# Reading an antibody interface with ribonuclease P protein

The binder covers a surface of the ribonuclease P protein component from Caldanaerobius where several strands meet neighbouring loops and short helices. Lysines and arginines crowd this surface, alongside a few hydrophobic and acidic side chains. All structures and binding changes described here come from a computer model's assessment of each variant, not from experiments.

Target sequence: MLHTIRLKRSDDFKNVFENGRYLSNEYFVVYYFKNGLNYNRVGFSSSKRIGKKVRRNRAKRLLKEVYRINEENIKKGYDIVLIARDGIFEVDFYKLQETFILTLKRGNLIAD

Starting antibody Fv: VH: DVQLQESGPGLVKPSQSLSLTCTVTGYSITRVNYWNWIRQFPGNELEWMGYIDDTGYTYYNPSLKSRISITRDTSKNQFFLQLNPVTTEDTATYYCARAGILDSYFDYWGQGTLVTVSA VL: DIKMTQSPSLMSASPGEKVTMTCSASSSSDAFYWYQQKPRSSPKPWIYLTSKLASGVPARFSGSGSGTSYSLTISSMEAEDAATYYCQQLEYNLPTFGAGTKLEIK

This is the structural model for those sequences.
Amino acid sequence: MLHTIRLKRSDDFKNVFENGRYLSNEYFVVYYFKNGLNYNRVGFSSSKRIGKKVRRNRAKRLLKEVYRINEENIKKGYDIVLIARDGIFEVDFYKLQETFILTLKRGNLIAD
Amino acid sequence: DVQLQESGPGLVKPSQSLSLTCTVTGYSITRVNYWNWIRQFPGNELEWMGYIDDTGYTYYNPSLKSRISITRDTSKNQFFLQLNPVTTEDTATYYCARAGILDSYFDYWGQGTLVTVSA
Amino acid sequence: DIKMTQSPSLMSASPGEKVTMTCSASSSSDAFYWYQQKPRSSPKPWIYLTSKLASGVPARFSGSGSGTSYSLTISSMEAEDAATYYCQQLEYNLPTFGAGTKLEIK
């Protein structure tokens, strides 16, 4: 990732879940919280409803890829947690990316 | 504190529709979670029936798919079960329950409401 | 169709005894749960993700297992532990419960 680091600490995930805003669709949930830094921190997770670990890891990898491709268009200064849902496999990558951009735009996370 | 409470008629005639309401307090049903119906038969066996999630997406137990509908009213913070038609085999205690998105266990349950299907 | 088999269906234990009950699934699962239910009460979350204790569950409880075989253990039985315990697995968005193990105090 060019200018985003990974969110790793459980307390940082908890802060985003408890104090952040969120937007949801059938493919993923995005939680976000203004962190006061000049860069983003991003975490990736998946619902147990997706299935076994291999399938959950595939879902997380799709979210990592869509974030990586669009990272330069994302506003800086946010802690972001992306959670994959089971619907993520019902859509091709182009639709997932389109939904990702539109969702982040609704959250005012896309730089103009 | 999150609380769930089932309500609806306790007696339903065979071939008619069972309709139940779950009223949720202390937490918005539009926050990220799964909102479930689970029933317990007189022999104490538990059956998961289905959910409606925070986006309004529903998923049903295949055994019930032709008879079940789960809906919600976000303005009242309620979600609903409809089972149609019912038989005496549908006599059970009906629970509503919340499950989190990540760990997906049923962390809050209502008190349960007994529904008897009898002529 | 995933079939869950709990064993035994009924058991008794004296205070202080170690208690172990088992649950097996017809296919492998890595999302596995236990619930406690007392008479006239709703089930309560007890153990989640095989071995993690739900909030308020006493440390004498433990969970273990992998693949198709799982267990709940009470290191030292107490009278308040008398209840019915249900296992539950989660496979592709479909929760399935065992028939329960009723645990009585002697």

Numbering is sequential along each chain. Antibody residues are marked VH or VL, and each candidate is built on, and compared with, the best design so far.

## VH Y57R

VH Y57, in CDR-H2, only grazes target E26. Is predicted binding increased, decreased or unchanged by VH Y57R?

Prediction: Increased.

The arginine lies against target E26, hydrogen-bonds to its backbone and forms a salt bridge with target D86. Elsewhere, VH R31 gains a hydrogen bond to target Y22, while VH N36 loses one to target R49. A long, positive side chain probably suits this acidic corner of a largely basic site. The substitution is carried forward.

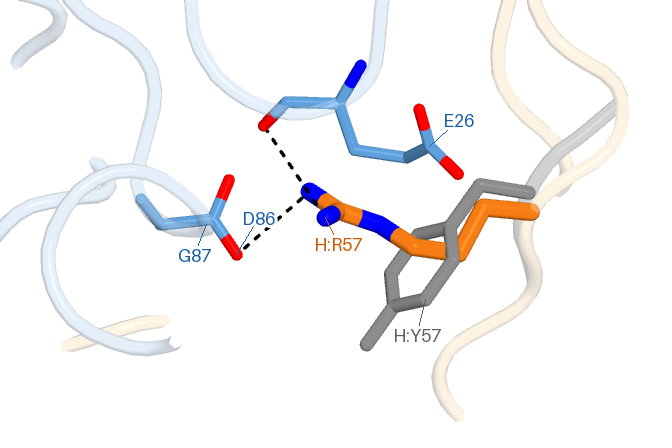
VH Y57R near target E26, D86 and G87, with the old side chain in gray, the new one in orange and target residues in blue. Each close-up shows one of several predicted models, with close polar atoms joined by dashes; a bond that most other predictions lack is treated as absent in the text.

## VH Y34F/R57K/I101E and VL L49F

VH Y34 rests on target R49, and VH R57 engages target E26 and D86. VH I101, in CDR-H3, contacts target I83 and R85 and makes a backbone hydrogen bond to target S47. VL L49 touches target K48. Does predicted binding drop with these substitutions?

Prediction: Yes, it drops sharply.

Both phenylalanines preserve the old contacts, but VH K57 merely brushes target G87. VH E101 adds a hydrogen bond to target S47 and a salt bridge with R85, yet leaves I83, and VH D53 loses its own bridge to target R85. The glutamate may just displace an existing partner at the cost of hydrophobic contact, though no substitution can be blamed individually. The candidate is set aside.

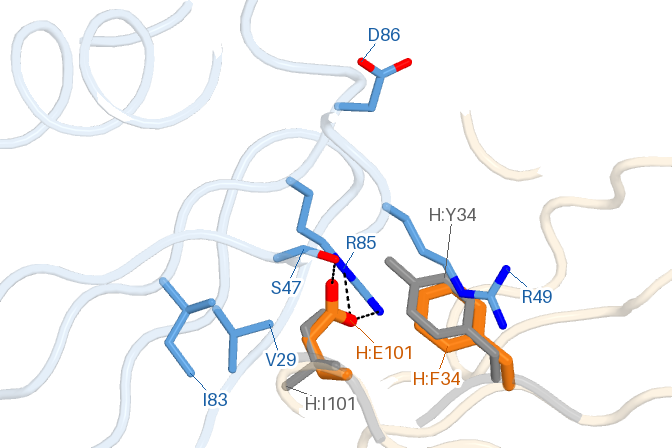
VH I101E and Y34F with target V29, S47, R49, I83, R85 and D86.

## VH Y59S

VH Y59, in CDR-H2, has no lasting contact with the target. Up, down or flat: where does modelled binding go after VH Y59S?

Prediction: Flat.

Serine makes no consistent contact either, so the ring seems to contribute little to the interface. The design keeps its tyrosine.

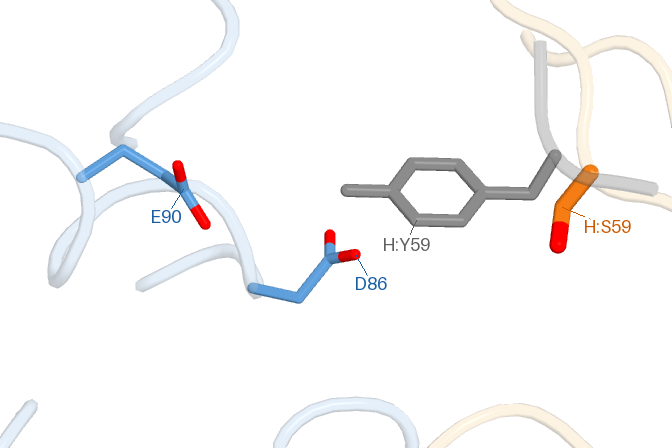
VH Y59S with target D86 and E90.

## VH D53Y

VH D53, in CDR-H2, forms a salt bridge with target R85. Going by predicted binding, would you regret ordering VH D53Y?

Prediction: Probably, as binding gets worse.

Tyrosine leans on target R85 and hydrogen-bonds to D86, and VH R57 gains a salt bridge with target E26. These additions apparently fail to make up for the lost negative charge beside R85. The aspartate stays.

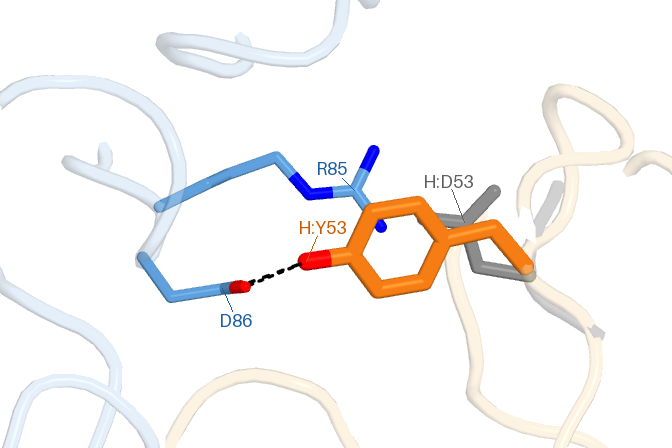
VH D53Y with target R85 and D86.

## VL P95D

VL P95, in CDR-L3, makes only glancing contact with target R49. Does VL P95D leave predicted binding intact?

Prediction: Yes, and it improves it.

Aspartate forms a salt bridge with target R49, which is already surrounded by side chains from both VH and VL. Giving this enclosed arginine a countercharge likely outweighs the hydrogen bonds lost between VH R31 and target Y22 and between VL S28 and target K52. This becomes the best design so far.

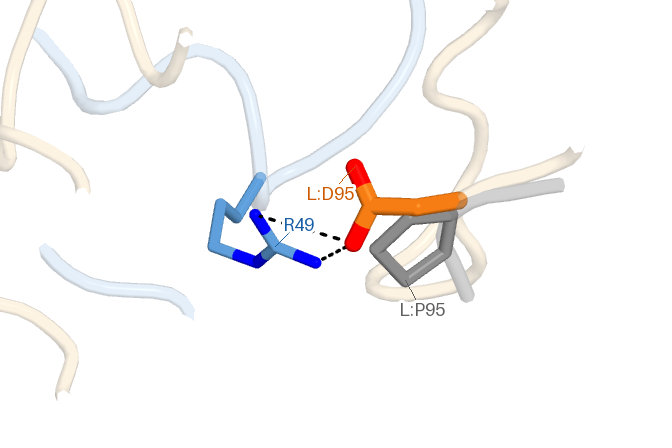
VL P95D with target R49.

## VL Y92D/N93V

In CDR-L3, VL Y92 lies against target G51 and R55. VL N93 hydrogen-bonds to target R49 and D86 and also pairs with R49 backbone to backbone. In the model, does VL Y92D/N93V tighten or loosen the complex?

Prediction: It loosens the complex.

VL D92 touches target K52 instead, and VL V93 stays against target R49 without any of the hydrogen bonds. Target K48 also loses its backbone bond with VH L102 and its contact with VL L49. Removing the asparagine's polar network is a plausible cause, although neither substitution is tested alone. Neither is kept.

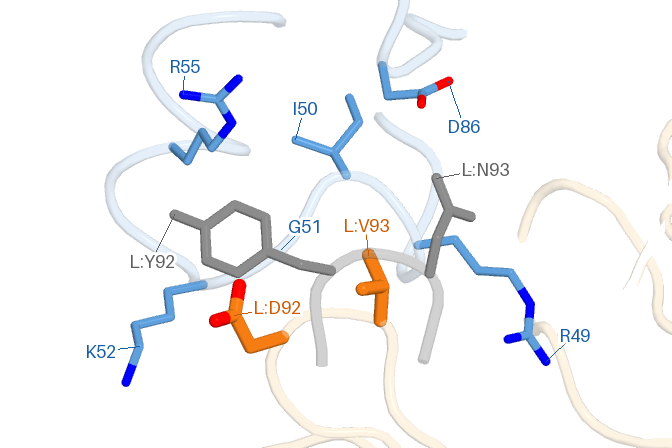
VL Y92D/N93V with target R49, I50, G51, K52, R55 and D86.

## VL Y33R/Y92F

VL Y33, in CDR-L1, skims target K48, while VL Y92 contacts target G51 and R55. How would you classify modelled binding after VL Y33R/Y92F: increased, decreased or unchanged?

Prediction: About unchanged.

VL R33 finds no stable partner on the target, and VL F92 retains only target G51. VH S104 gains a hydrogen bond to target R49, and VL A31 replaces VL L49 against target K48. Small gains and losses may cancel, and the best design so far stands.

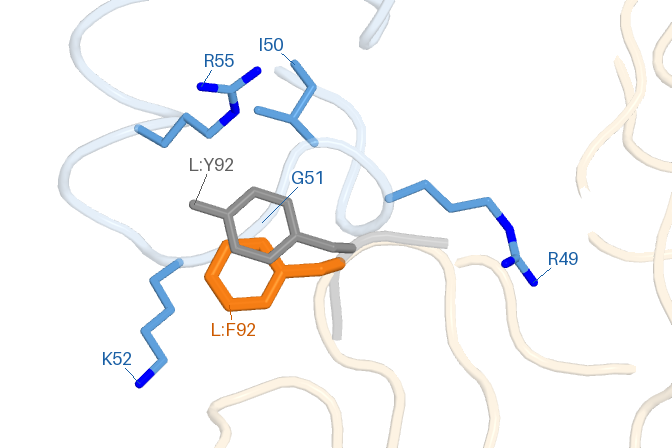
VL Y92F with target R49, I50, G51, K52 and R55.

## VH I101P

VH I101 sets its side chain against target I83 and R85, and its backbone hydrogen-bonds to target S47. Does VH I101P make predicted binding drop?

Prediction: Yes, it drops.

Proline preserves the backbone bond but loses both side-chain contacts. Glutamate also gave up target I83, which suggests that this position needs a hydrophobic group with enough reach. Isoleucine remains.

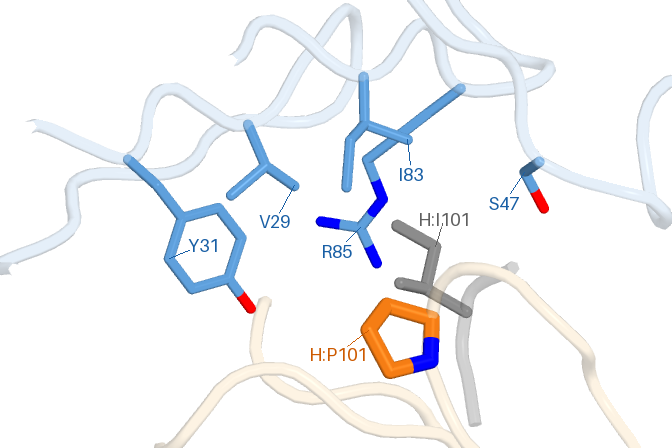
VH I101P with target V29, Y31, S47, I83 and R85.

## VH L102Y

VH L102, in CDR-H3, nestles against target F17 and I83 and shares a backbone hydrogen bond with target K48. Is computed binding up, down or flat after VH L102Y?

Prediction: Down.

Tyrosine loses these contacts and only brushes target S45 through K48. VH I101 also comes away from target I83, though VH R31 regains its hydrogen bond to target Y22. The larger, rigid ring probably fits the hydrophobic patch poorly and unsettles the loop. Leucine is retained.

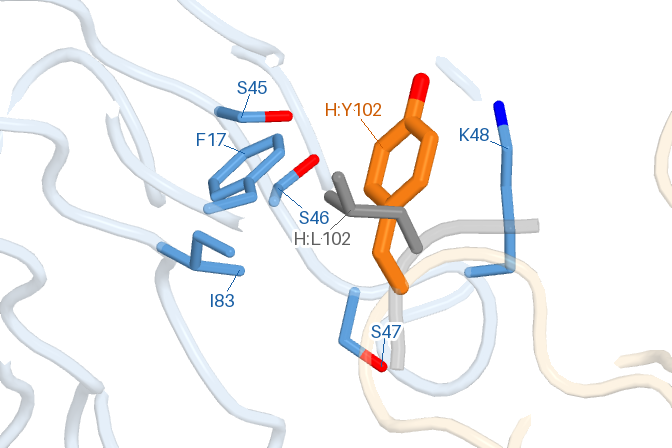
VH L102Y with target F17, S45, S46, S47, K48 and I83.

## VH T55I/G100L and VL E91D/Y92I

VH T55 touches target N25, and VH G100 has no regular target contact. VL E91 rests on target K52, and VL Y92 on target G51 and R55. Would the binding prediction make you regret ordering this candidate?

Prediction: Probably, since binding weakens.

VH I55 extends to target E26 and VH L100 finds no partner, while VL D91 and I92 barely reach the target. VL S28 recovers its bond to target K52, but VL N93 loses its bond to target D86. VH R57 also loses a salt bridge with target E90 that it makes in the best design so far. A looser CDR-L3 may be responsible, but the effects cannot be separated. None of this is carried forward.

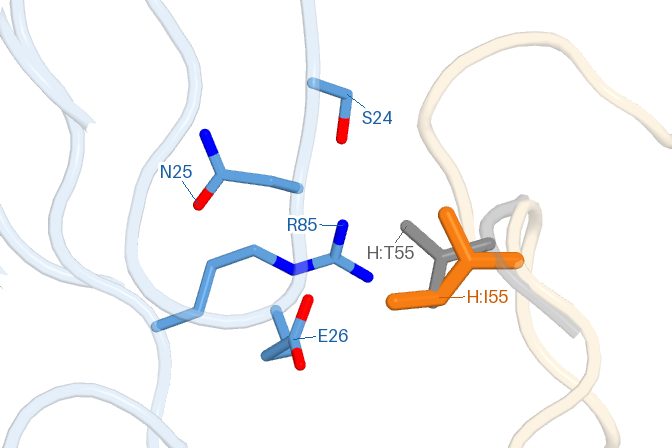
VH T55I with target S24, N25, E26 and R85.

## VH S104G and VL Y92E

VH S104, in CDR-H3, lightly touches target S47, K48 and R49. VL Y92 still contacts target G51 and R55. Does modelled binding survive these substitutions intact?

Prediction: Yes, and it gets stronger.

VH G104 only grazes target R49, and VL E92 lies against target R55 without a salt bridge. VH Y34 gains a hydrogen bond to target R85, and VL N93 trades packing against target R49 for another backbone hydrogen bond to it. Added negative charge near the basic helix could help, as could a more flexible CDR-H3. Both substitutions are kept, with the credit unresolved.

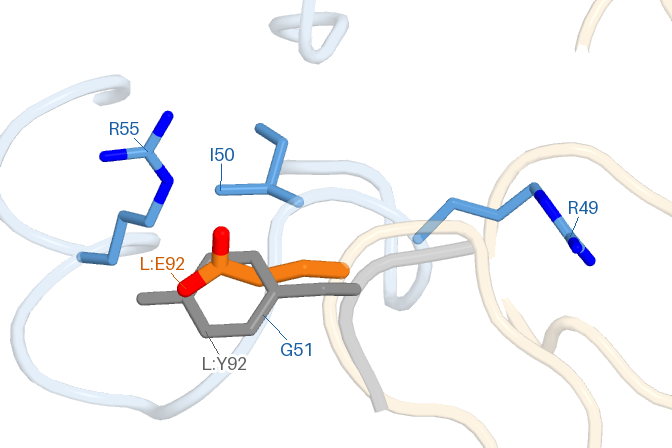
VL Y92E with target R49, I50, G51 and R55.

## VH D103E

VH D103, in CDR-H3, sits just within reach of target K48. Does VH D103E tighten or loosen the modelled complex?

Prediction: Neither; it is about the same.

Glutamate's contact with the lysine is just as marginal. The charge is conserved and the extra length creates no salt bridge, which likely explains the result. Aspartate stays.

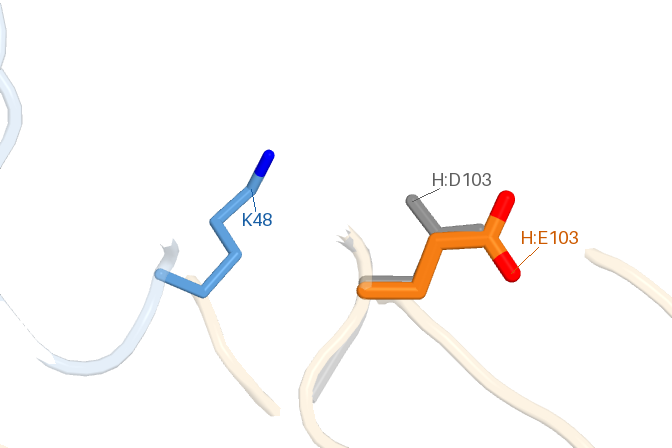
VH D103E with target K48.

## VH L102D

VH L102 still contacts target F17 and I83, with its backbone bonded to target K48. Classify the predicted effect of VH L102D on binding: increased, decreased or unchanged?

Prediction: Decreased.

Aspartate keeps the backbone bond and adds a hydrogen bond to target S45 and a salt bridge with K48, but abandons F17 and I83. The links from VH Y34 to target R85 and from VH R57 to target E90 also disappear. Taken with the tyrosine variant, this suggests that a well-fitted hydrophobic side chain matters more here than new polar bonds. The candidate is discarded.

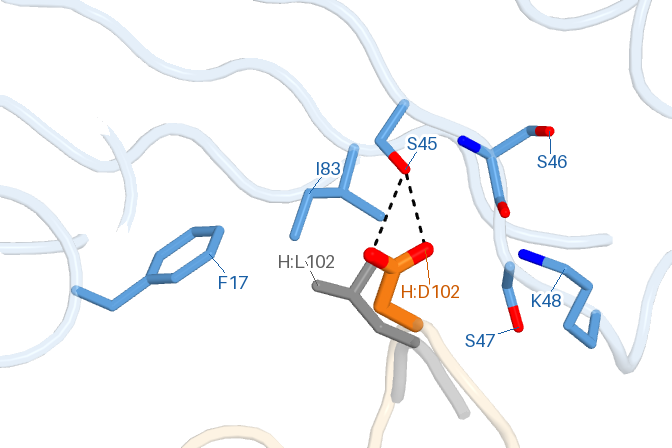
VH L102D with target F17, S45, S46, S47, K48 and I83.

## VL Y33D

VL Y33 has only a faint contact with target K48. Judge VL Y33D: does computed binding drop?

Prediction: Yes, it drops.

Aspartate makes no lasting target contact, and VH R57 loses its salt bridge with target E90. The local contacts do not explain the decline, since arginine, tried alongside VL Y92F, also left K48 with little net effect. Tyrosine is retained.

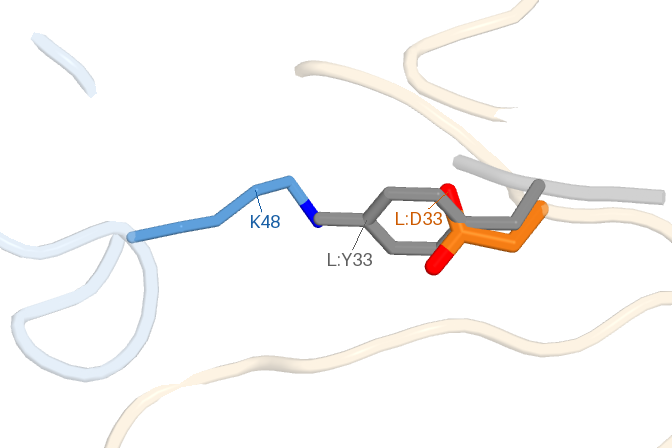
VL Y33D with target K48.

## VH R31E/Y34N/D103Y and VL D30Y

In CDR-H1, VH R31 lies against target Y22, while VH Y34 contacts target R49 and hydrogen-bonds to R85. VH D103 grazes target K48, and VL D30 forms a salt bridge with target R56. Up, down or flat: what happens to predicted binding?

Prediction: Down, by a wide margin.

VH E31 hydrogen-bonds to target Y22, but VH N34 scarcely reaches target R49, and VH Y103 remains marginal. VL Y30 swaps the salt bridge for contacts with target G51, K52 and the K48 backbone. VH I101 and L102 both leave target I83, and VL E91 leaves target K52. Weakening several anchors at once probably explains the size of the loss. The best design so far is unchanged.

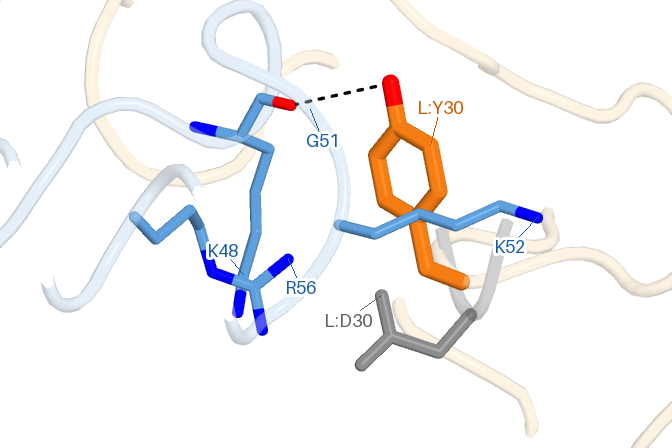
VL D30Y with target K48, G51, K52 and R56.

## VH N33A/A99S and VL A31T/E91D

VH N33 brushes target R85, and VH A99 has no consistent target contact. VL A31 skims target K48, and VL E91 rests on target K52. On modelled binding alone, is this an order you would regret?

Prediction: No, binding improves.

VH A33 and S99 make only slight contact. VL T31 settles against target K48 and hydrogen-bonds to R56, while VL D91 adds a salt bridge with target K52. CDR-H3 adjusts too, with VH I101 now pairing with the target K48 backbone. The new VL bonds are a plausible source of the gain, but nothing isolates them, and VL E91D also appeared in a weaker candidate. All four substitutions are carried forward.

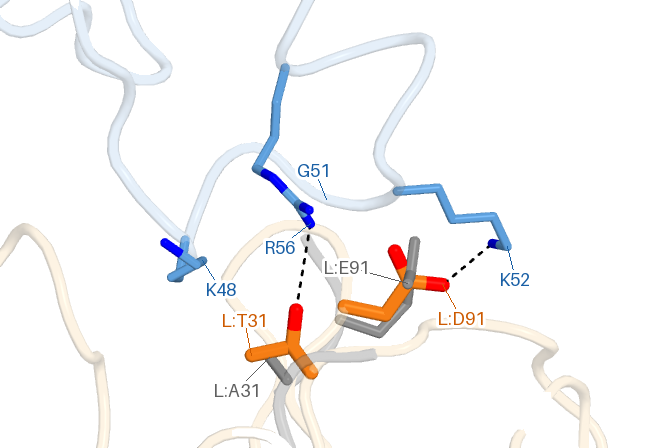
VL E91D and A31T with target K48, G51, K52 and R56.

## VH T55I and VL E92T

VH T55 contacts target S24 and N25, and VL E92 lies against target R55. Do these substitutions leave predicted binding intact?

Prediction: Yes, essentially untouched.

VH I55 again adds target E26, while VL T92 leaves target R55 and only grazes R49 through G51. VL S27 gains a hydrogen bond to target K52, but VH Y34 and R57 lose their links to target R85 and E90. The changes may offset each other, and the R55 contact appears dispensable here. Neither substitution is adopted.

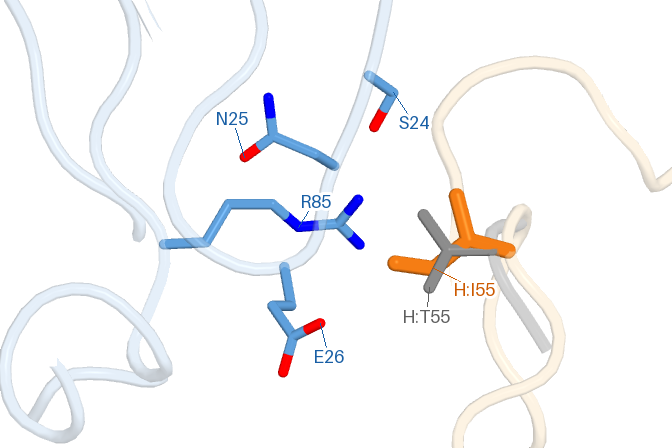
VH T55I with target S24, N25, E26 and R85.

## The resulting design

The best design overall carries VH N33A/Y57R/A99S/S104G and VL A31T/E91D/Y92E/P95D. Its predicted binding is far better than that of the starting antibody, and the model is confident in its interface.

Final sequence: VH: DVQLQESGPGLVKPSQSLSLTCTVTGYSITRVAYWNWIRQFPGNELEWMGYIDDTGRTYYNPSLKSRISITRDTSKNQFFLQLNPVTTEDTATYYCARSGILDGYFDYWGQGTLVTVSA VL: DIKMTQSPSLMSASPGEKVTMTCSASSSSDTFYWYQQKPRSSPKPWIYLTSKLASGVPARFSGSGSGTSYSLTISSMEAEDAATYYCQQLDENLDTFGAGTKLEIK

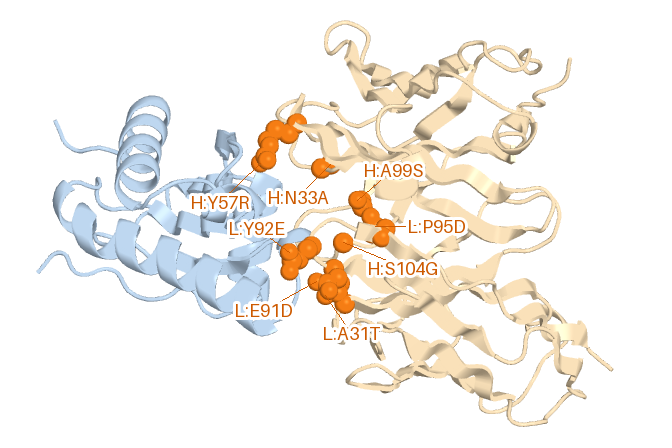
The whole final complex, with the target in pale blue, the binder in pale orange and side chains that differ from the start as orange spheres.

## What this target wants from a binder

The predictions favor acidic side chains that actually reach the target's basic residues: VL D95 for R49 and VH D53 for R85 have the clearest support. VH D54 also pairs with target R85, VL D30 with R56 and VL D91 with K52. The acidic corner around target E26, D86 and E90 instead favors arginine at VH 57.

At the hydrophobic patch around target F17 and I83, the model prefers the aliphatic VH I101 and L102, whose backbones also bond to target K48. An aromatic VH Y34 and a hydrogen-bonding VL N93 beside target R49 look worth keeping, though they were changed only in combinations. VH 59 tolerates serine and VH 103 glutamate, with no predicted gain.

The predictions argue against proline at VH 101, tyrosine or aspartate at VH 102, tyrosine at VH 53 and aspartate at VL 33. Even on this basic surface, avoid adding negative charge where it finds no partner or displaces a hydrophobic contact.